# Fitting a minibinder to a Rubritalea methyltransferase

An alanine, offering nothing but a methyl group, sat on a target helix at the heart of this binding site. Around it lay a mostly hydrophobic surface with charged residues at its edges. The target was a methylated-DNA--protein-cysteine methyltransferase from Rubritalea, or possibly one domain of it, and the binder was a 68-residue helical miniprotein. Every structure and binding outcome here was predicted by computer, and none came from an assay.

Target sequence: MQIYFSYFDCPIGKIRLRAWNEGLIALDHVNQQGTTSAEWIENPRHPILLKATTQLAEYFAGSRKSFTTALSPEGTPFQLKVWDALSQIPYGEIVNYSTIAERINNPKAVRAVGAANGRNPLSIFVPCHRVTGKNGTLTGYAGGLSNKQILLELESRYAPMNHLL

Starting binder: QEEFSEEEEKELKRQRKEMIKRLEEFLKKDPNNIPAQAMYMFFKSSEDVADYAPVHKKFSEILERLLQ

A model of the two together, with the target as the first chain:
Amino acid sequence: MQIYFSYFDCPIGKIRLRAWNEGLIALDHVNQQGTTSAEWIENPRHPILLKATTQLAEYFAGSRKSFTTALSPEGTPFQLKVWDALSQIPYGEIVNYSTIAERINNPKAVRAVGAANGRNPLSIFVPCHRVTGKNGTLTGYAGGLSNKQILLELESRYAPMNHLL
Amino acid sequence: QEEFSEEEEKELKRQRKEMIKRLEEFLKKDPNNIPAQAMYMFFKSSEDVADYAPVHKKFSEILERLLQ
């Protein structure tokens, strides 16, 4: 399986996107980037990476509320179930970890849901920033708390329901 | 991938330079504006017309709303 990557400059820093021919596999935040593998090919014009960066540009500009880029995350069956439930949280909404645990029919698994949320390989595309701890605490976000706040502030400003206030 | 006439390409490149200038001026007044930061970084890094042509009109409209 050939892995391609590219970089994208945005308000949360210079992130790295990784993909193969079936979809995106990772969004690496600045603090998650080590040396690249010798087997990876930098190709910002790869169709999956180009679509992803275009949609991220629209997202940060406040005009895109959902993504159509193909996603190919790897994880345990439990992690995949959690990430699928995260993907159903609408733009501009926030739920807590216990709500996600209930939605995957495992209401006792709140701590495990938090751990799975923090291991989300595809931040933004799988909206782990839309989940909070009990008192609205910003925990369990792979990109760091300041980045989570940037995403939530953006979404709060451009969410359709804010236009009614 | 999309074919642009030489005239269309030249106009899009001119519009990109104008957008960058306008975003620089806006960011001097409102440096923490997330959409403006994002559009600025996108246009600065997108030298191929094919990269920015699809979003240019939408981003121009967003900038006009920010200026209001």

That alanine was the target's Ala61. In the starting model, the binder's Pro35 and Met39, on helix 2, and Phe59 and Ile62, on helix 3, gathered around it. Elsewhere, the binder's Asp48 and Asp51 formed salt bridges with the target's Arg45. A script made one swap per step, and each variant was compared with the current lead, which at first was the starting binder.

## Around the target's central helix

The first step was Pro35Ile, and the variant seemed, by prediction, to bind far less strongly than the current lead. The binder's Pro35 had nestled against the target's Ala61, Leu154 and Tyr158. With isoleucine there, no reliable bound arrangement emerged. Both residues are hydrophobic, so the difference may have been one of shape: proline is compact and sits comfortably near the start of a helix.

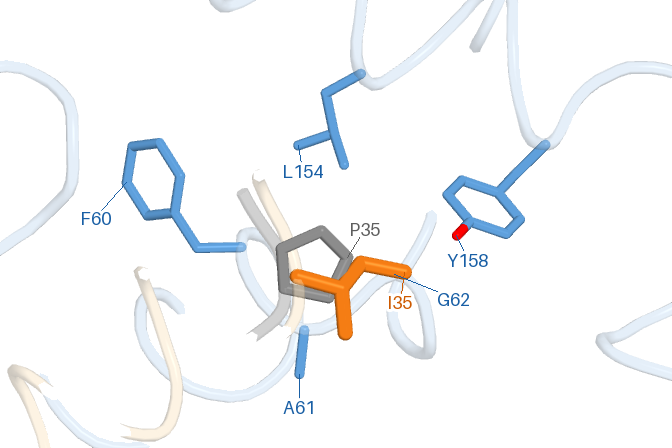
Pro35Ile near the target's Ala61, Leu154 and Tyr158, with the old side chain in gray, the new one in orange and target residues in blue. Throughout, dashed lines are the polar contacts of just the one model drawn; the text follows the consensus of the predictions, so the two can differ.

Phe59Tyr sent predicted binding steeply downward. The binder's Phe59 had lain across the target's Ala57, Glu58 and Ala61, whereas the tyrosine variant could not be placed with confidence. Tyrosine adds only a hydroxyl, but that group needs room and a hydrogen-bond partner, and this spot may have lacked either.

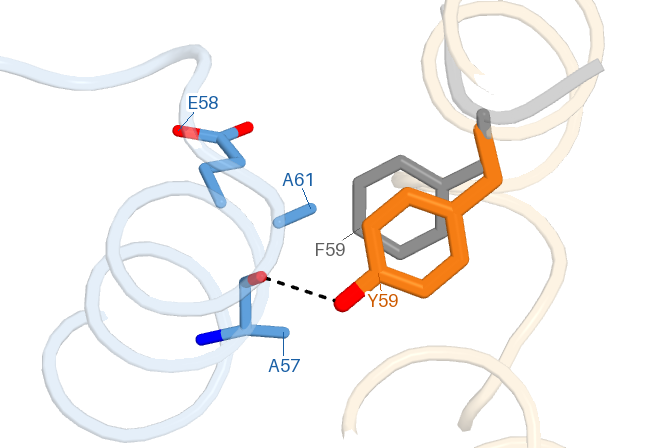
Phe59Tyr beside the target's Ala57, Glu58 and Ala61.

Per the model, Val55Pro probably lowered affinity. Valine on the binder's helix 3 had rested against the target's Glu58, and proline kept no consistent contact. Proline also lacks the backbone NH that a helix uses for hydrogen bonding, so local distortion may have added to the loss.

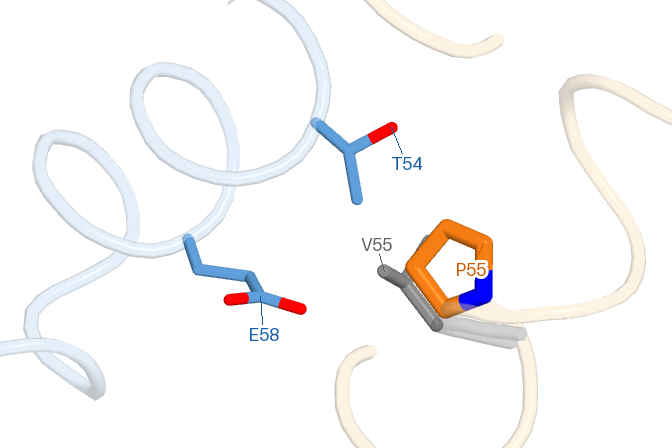
Val55Pro with the target's Thr54 and Glu58.

## The binder's N-terminal side

Introducing Gln15Lys gave steady predicted binding. Neither glutamine nor lysine at this position on the binder's helix 1 made lasting contact with the target, so the added positive charge presumably had nothing to act on.

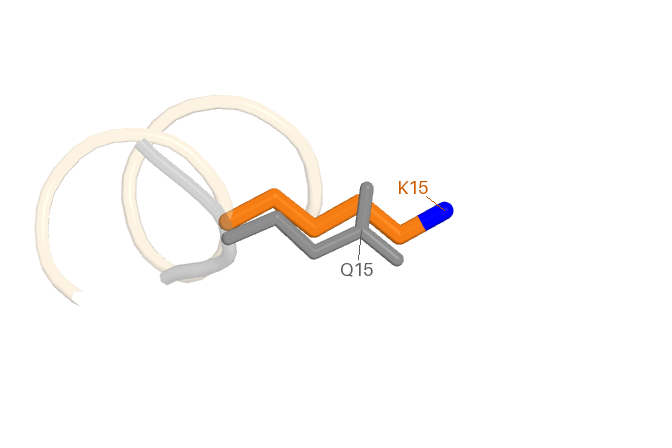
Gln15Lys, with no target residue close enough to draw.

With Glu3Asp, modelled engagement of the target persisted essentially unchanged. The swap shortened an acidic side chain in the binder's opening loop while keeping its charge, and neither version held on to the target. The starting binder remained the current lead.

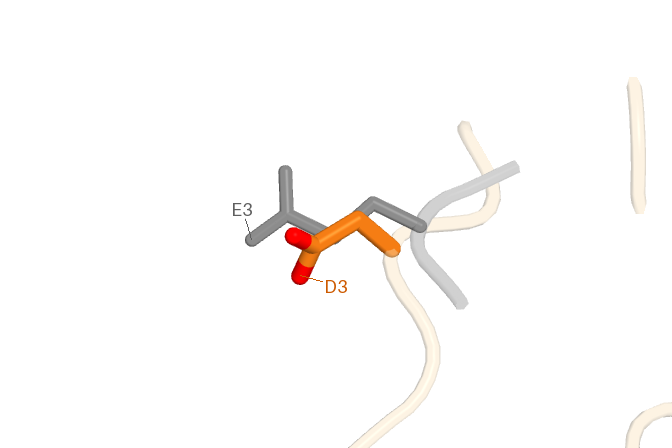
Glu3Asp, with no target residue within drawing range.

## Helix 3 and the Tyr158 edge

Predicted affinity after Lys58Pro was about the same. The binder's Lys58 had formed a salt bridge with the target's Glu58 (the matching numbers were a coincidence) and leaned on the target's Ser63. Proline gave up both, while the binder's Met41 picked up the target's Pro11. The salt bridge was apparently worth little, as is often true of ion pairs exposed to water. The swap was not kept.

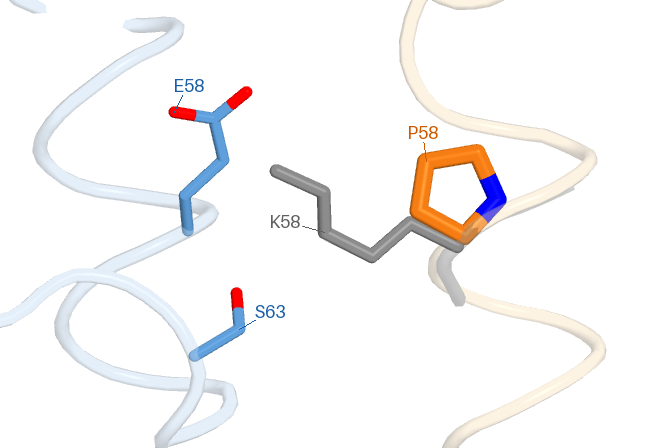
Lys58Pro next to the target's Glu58 and Ser63.

The Phe59Leu variant appeared in the model to bind about as strongly as the current lead, which stayed in place. Leucine kept the target's Ala57 but no longer reached Glu58 or Ala61. Meanwhile the binder's Ile34, Met41 and Phe42 gained contacts with the target's Glu153, Pro11 and Phe8, respectively, perhaps making up the difference. Set beside tyrosine, leucine suggested that being nonpolar mattered more here than being aromatic.

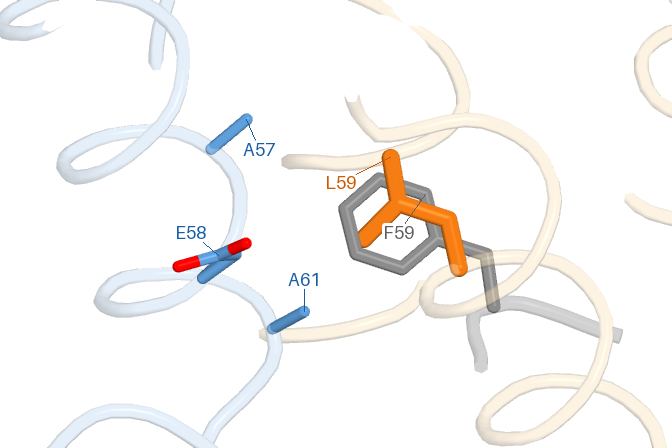
Phe59Leu alongside the target's Ala57, Glu58 and Ala61.

For Leu66Lys, the direction of computed binding was sharply downward. Near the end of the binder's helix 3, leucine and lysine alike only grazed the target's Tyr158, and the binder's Ile34 and Met41 even gained contacts. The interface did not explain the drop. Leucine may have been helping the binder's own helices pack together.

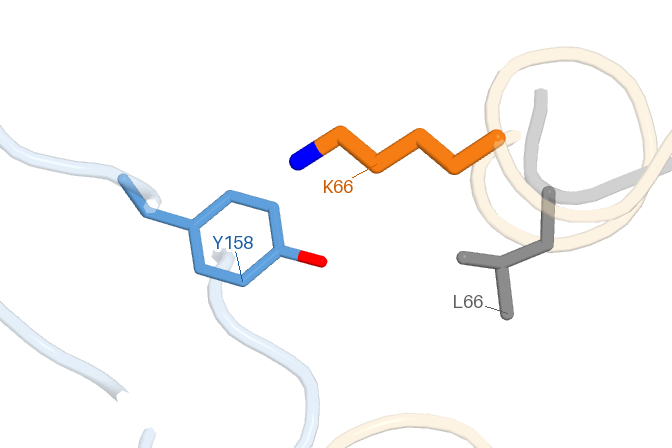
Leu66Lys and the target's Tyr158.

According to the model, Pro35Lys probably weakened affinity, though less severely than isoleucine had. On the binder's helix 2, lysine kept the target's Ala61 and Leu154 and added Gly62, but lost Tyr158. The extra contacts from the binder's Ile34 and Met41 appeared again. A flexible chain may have adapted better than branched isoleucine while still failing to reproduce proline's close fit.

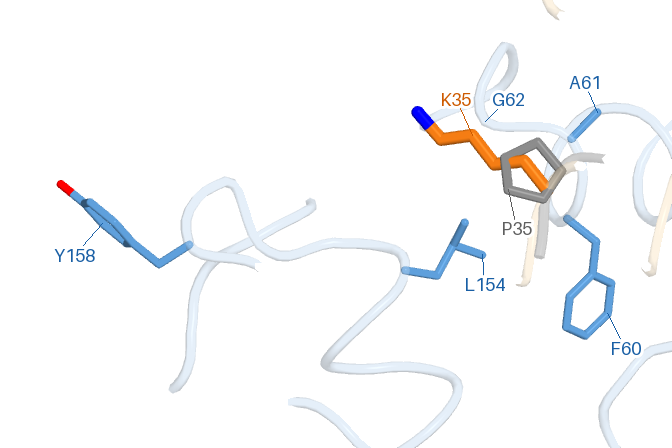
Pro35Lys among the target's Ala61, Gly62, Leu154 and Tyr158.

Putting in Phe59Asp led to much looser predicted binding. The ring's packing against the target's Ala57, Glu58 and Ala61 gave way to a complex with no dependable pose. Aspartate would bring a negative charge up against methyl groups and an acidic neighbour. Together with the tyrosine and leucine results, this pointed to a position that disliked polar groups.

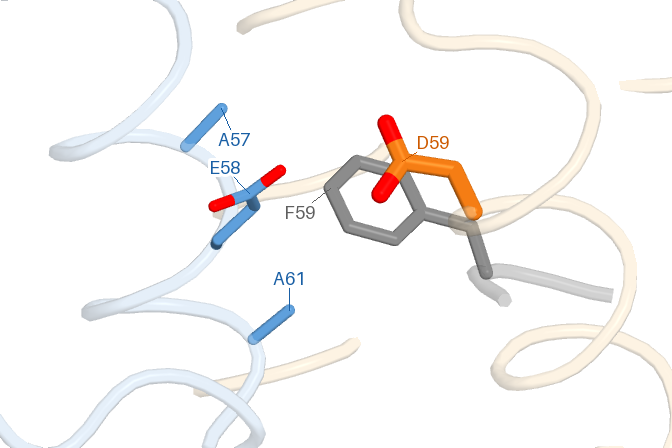
Phe59Asp by the target's Ala57, Glu58 and Ala61.

With Lys58Glu, predicted engagement of the target intensified, and this variant became the current lead. The binder's new glutamate traded the salt bridge for a like charge close to the target's Glu58, which would normally be unfavorable. However, it also turned simple packing on the target's Ser63 into a hydrogen bond.

That bond was the likeliest source of the gain, since proline had shown that merely removing lysine changed little. The binder's Met41 also reached the target's Pro11, but it had done so in variants that were no better. All subsequent steps carried Lys58Glu.

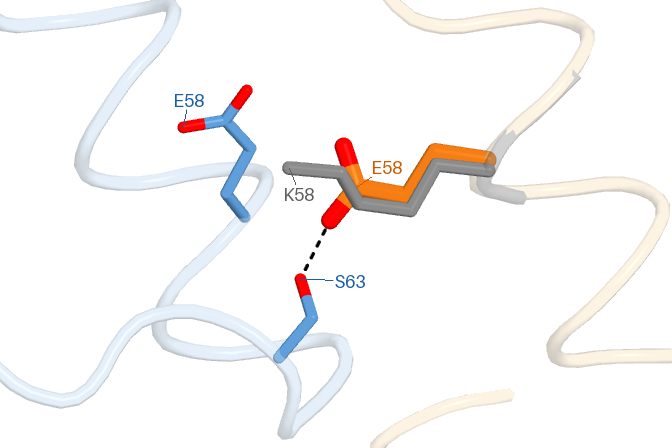
Lys58Glu with the target's Glu58 and Ser63.

Computed affinity after Leu67Ile was effectively unchanged, and the swap was set aside. Neither isomer, at the tip of the binder's helix 3, made regular contact with the target. The binder's Ile34 gained the target's Leu154 while its Ile62 let go of Ala61, a reshuffle with no evident net effect.

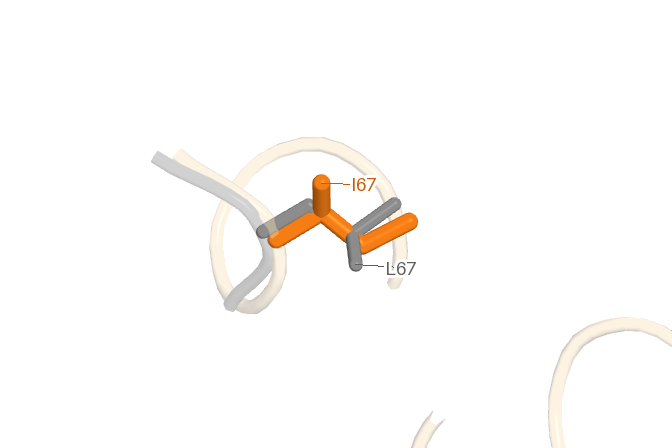
Leu67Ile, with no target residue near enough to show.

## The hydrophobic face of helices 2 and 3

The Phe42Trp variant looked, in the prediction, like a far weaker binder than the current lead. Phe42, on the binder's helix 2, had packed against the target's Ala57, and tryptophan left the model without a convincing complex. Its larger double ring plausibly did not fit against the target's helix.

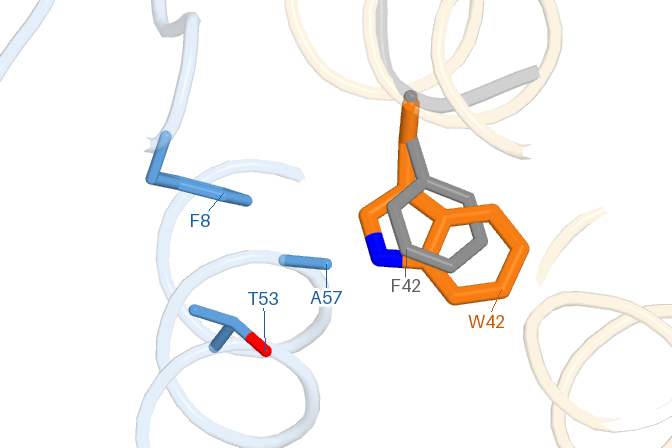
Phe42Trp, laid onto the earlier design's pose, with the target's Phe8, Thr53 and Ala57.

Ile62Phe likewise moved predicted binding a long way down. The binder's Ile62 had touched the target's Ala61 from helix 3, but with phenylalanine the docking became uncertain. Losing that contact had been harmless in the Leu67Ile variant, so the more likely trouble was a rigid ring crowding the interface or the binder's own core.

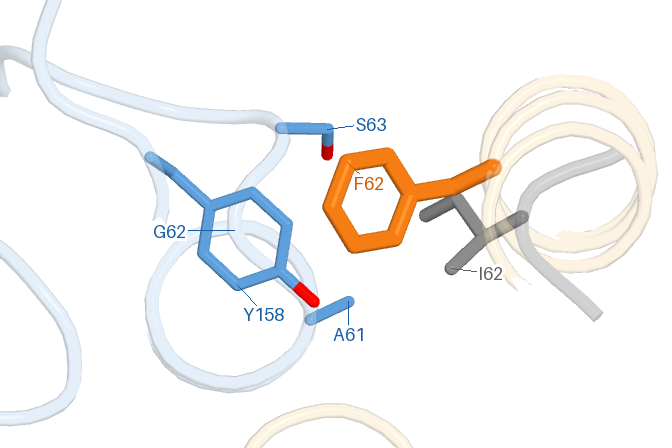
Ile62Phe near the target's Ala61, Gly62, Ser63 and Tyr158.

By the model's account, Ile34Phe probably cut affinity heavily. Isoleucine on the binder's helix 2 had sat against the target's Pro11 and Ile150. Phenylalanine kept both and added Phe60 and Leu154, but the binder's Pro35 lost Leu154 and its Ile62 lost Ala61. The ring seemed to win its extra contacts by displacing its neighbours, a reminder that touching more of a target need not mean fitting it better.

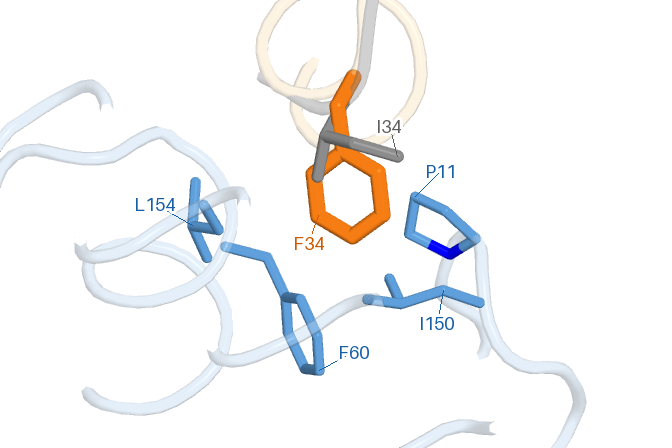
Ile34Phe amid the target's Pro11, Phe60, Ile150 and Leu154.

## The rim of the site

Bringing in Leu66Phe loosened predicted binding. Like the leucine it replaced, the binder's phenylalanine merely brushed the target's Tyr158, and the binder's Ile62 slipped off Ala61. The contacts again offered little explanation. Phenylalanine cost less than lysine had, against an earlier lead, which would fit a position needing both hydrophobicity and something close to leucine's shape.

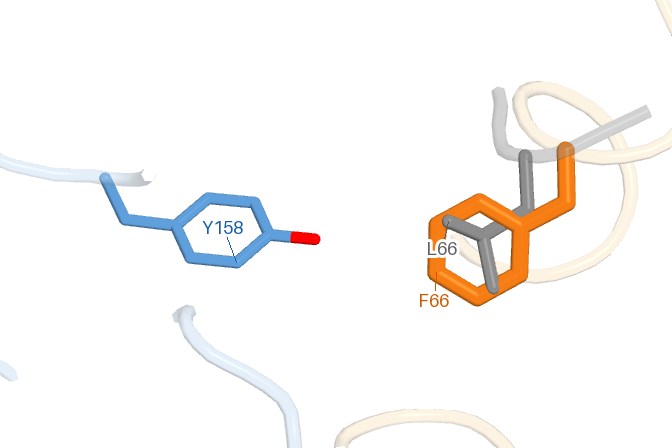
Leu66Phe beside the target's Tyr158.

With Asp51Val, modelled engagement of the target grew stronger, and the variant became the current lead. Aspartate on the binder's helix 3 had formed a salt bridge with the target's Arg45, whereas valine only skimmed the target's Pro44 and Leu50. Farther away, the binder's Ile34 gained the target's Glu153 and Leu154, its Phe42 gained Phe8, and its Ile62 lost Ala61.

Valine's own faint contacts hardly accounted for the result. Removing the charge may have let the binder settle a little differently, while the binder's Asp48 went on pairing with Arg45.

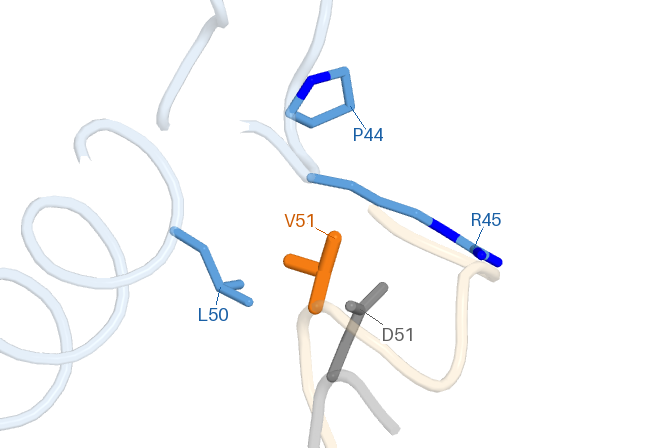
Asp51Val with the target's Pro44, Arg45 and Leu50.

## What the target asked for

The best design overall carried Lys58Glu and Asp51Val. It was predicted to bind far better than the starting binder, and its interface was modelled with confidence.

Final binder: QEEFSEEEEKELKRQRKEMIKRLEEFLKKDPNNIPAQAMYMFFKSSEDVAVYAPVHKEFSEILERLLQ

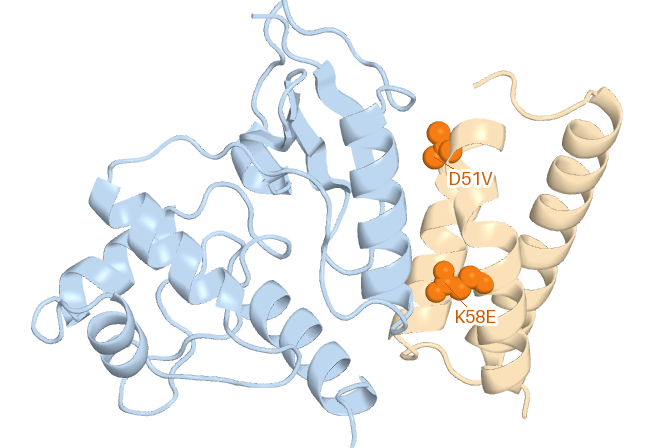
The whole final complex, with the target in pale blue, the binder in pale orange and the side chains that differ from the start as orange spheres.

The predictions favored a snug, nonpolar face built on the binder's helix 2. Ile34 lay against the target's Pro11, Glu153 and Leu154, Pro35 against Ala61, Leu154 and Tyr158, and Phe42 against Phe8 and Ala57. Each did better than the larger residues tried in its place. The binder's Ala38, Met39 and Met41 completed this face, though they were never varied.

On the binder's helix 3, the predictions favored a wholly nonpolar residue at position 59, either phenylalanine or leucine, and preferred to keep Val55, Ile62 and Leu66. At the rim, they favored glutamate at binder position 58, hydrogen-bonded to the target's Ser63, and valine at 51, with Asp48 still serving the target's Arg45. Neither of the salt bridges that were removed proved necessary, and the modest swaps at binder positions 3, 15 and 67 made little difference.

What the predictions disfavored was added bulk at binder positions 34, 35, 42 and 62, a hydroxyl or negative charge at 59, proline at 55, and lysine or phenylalanine at 66.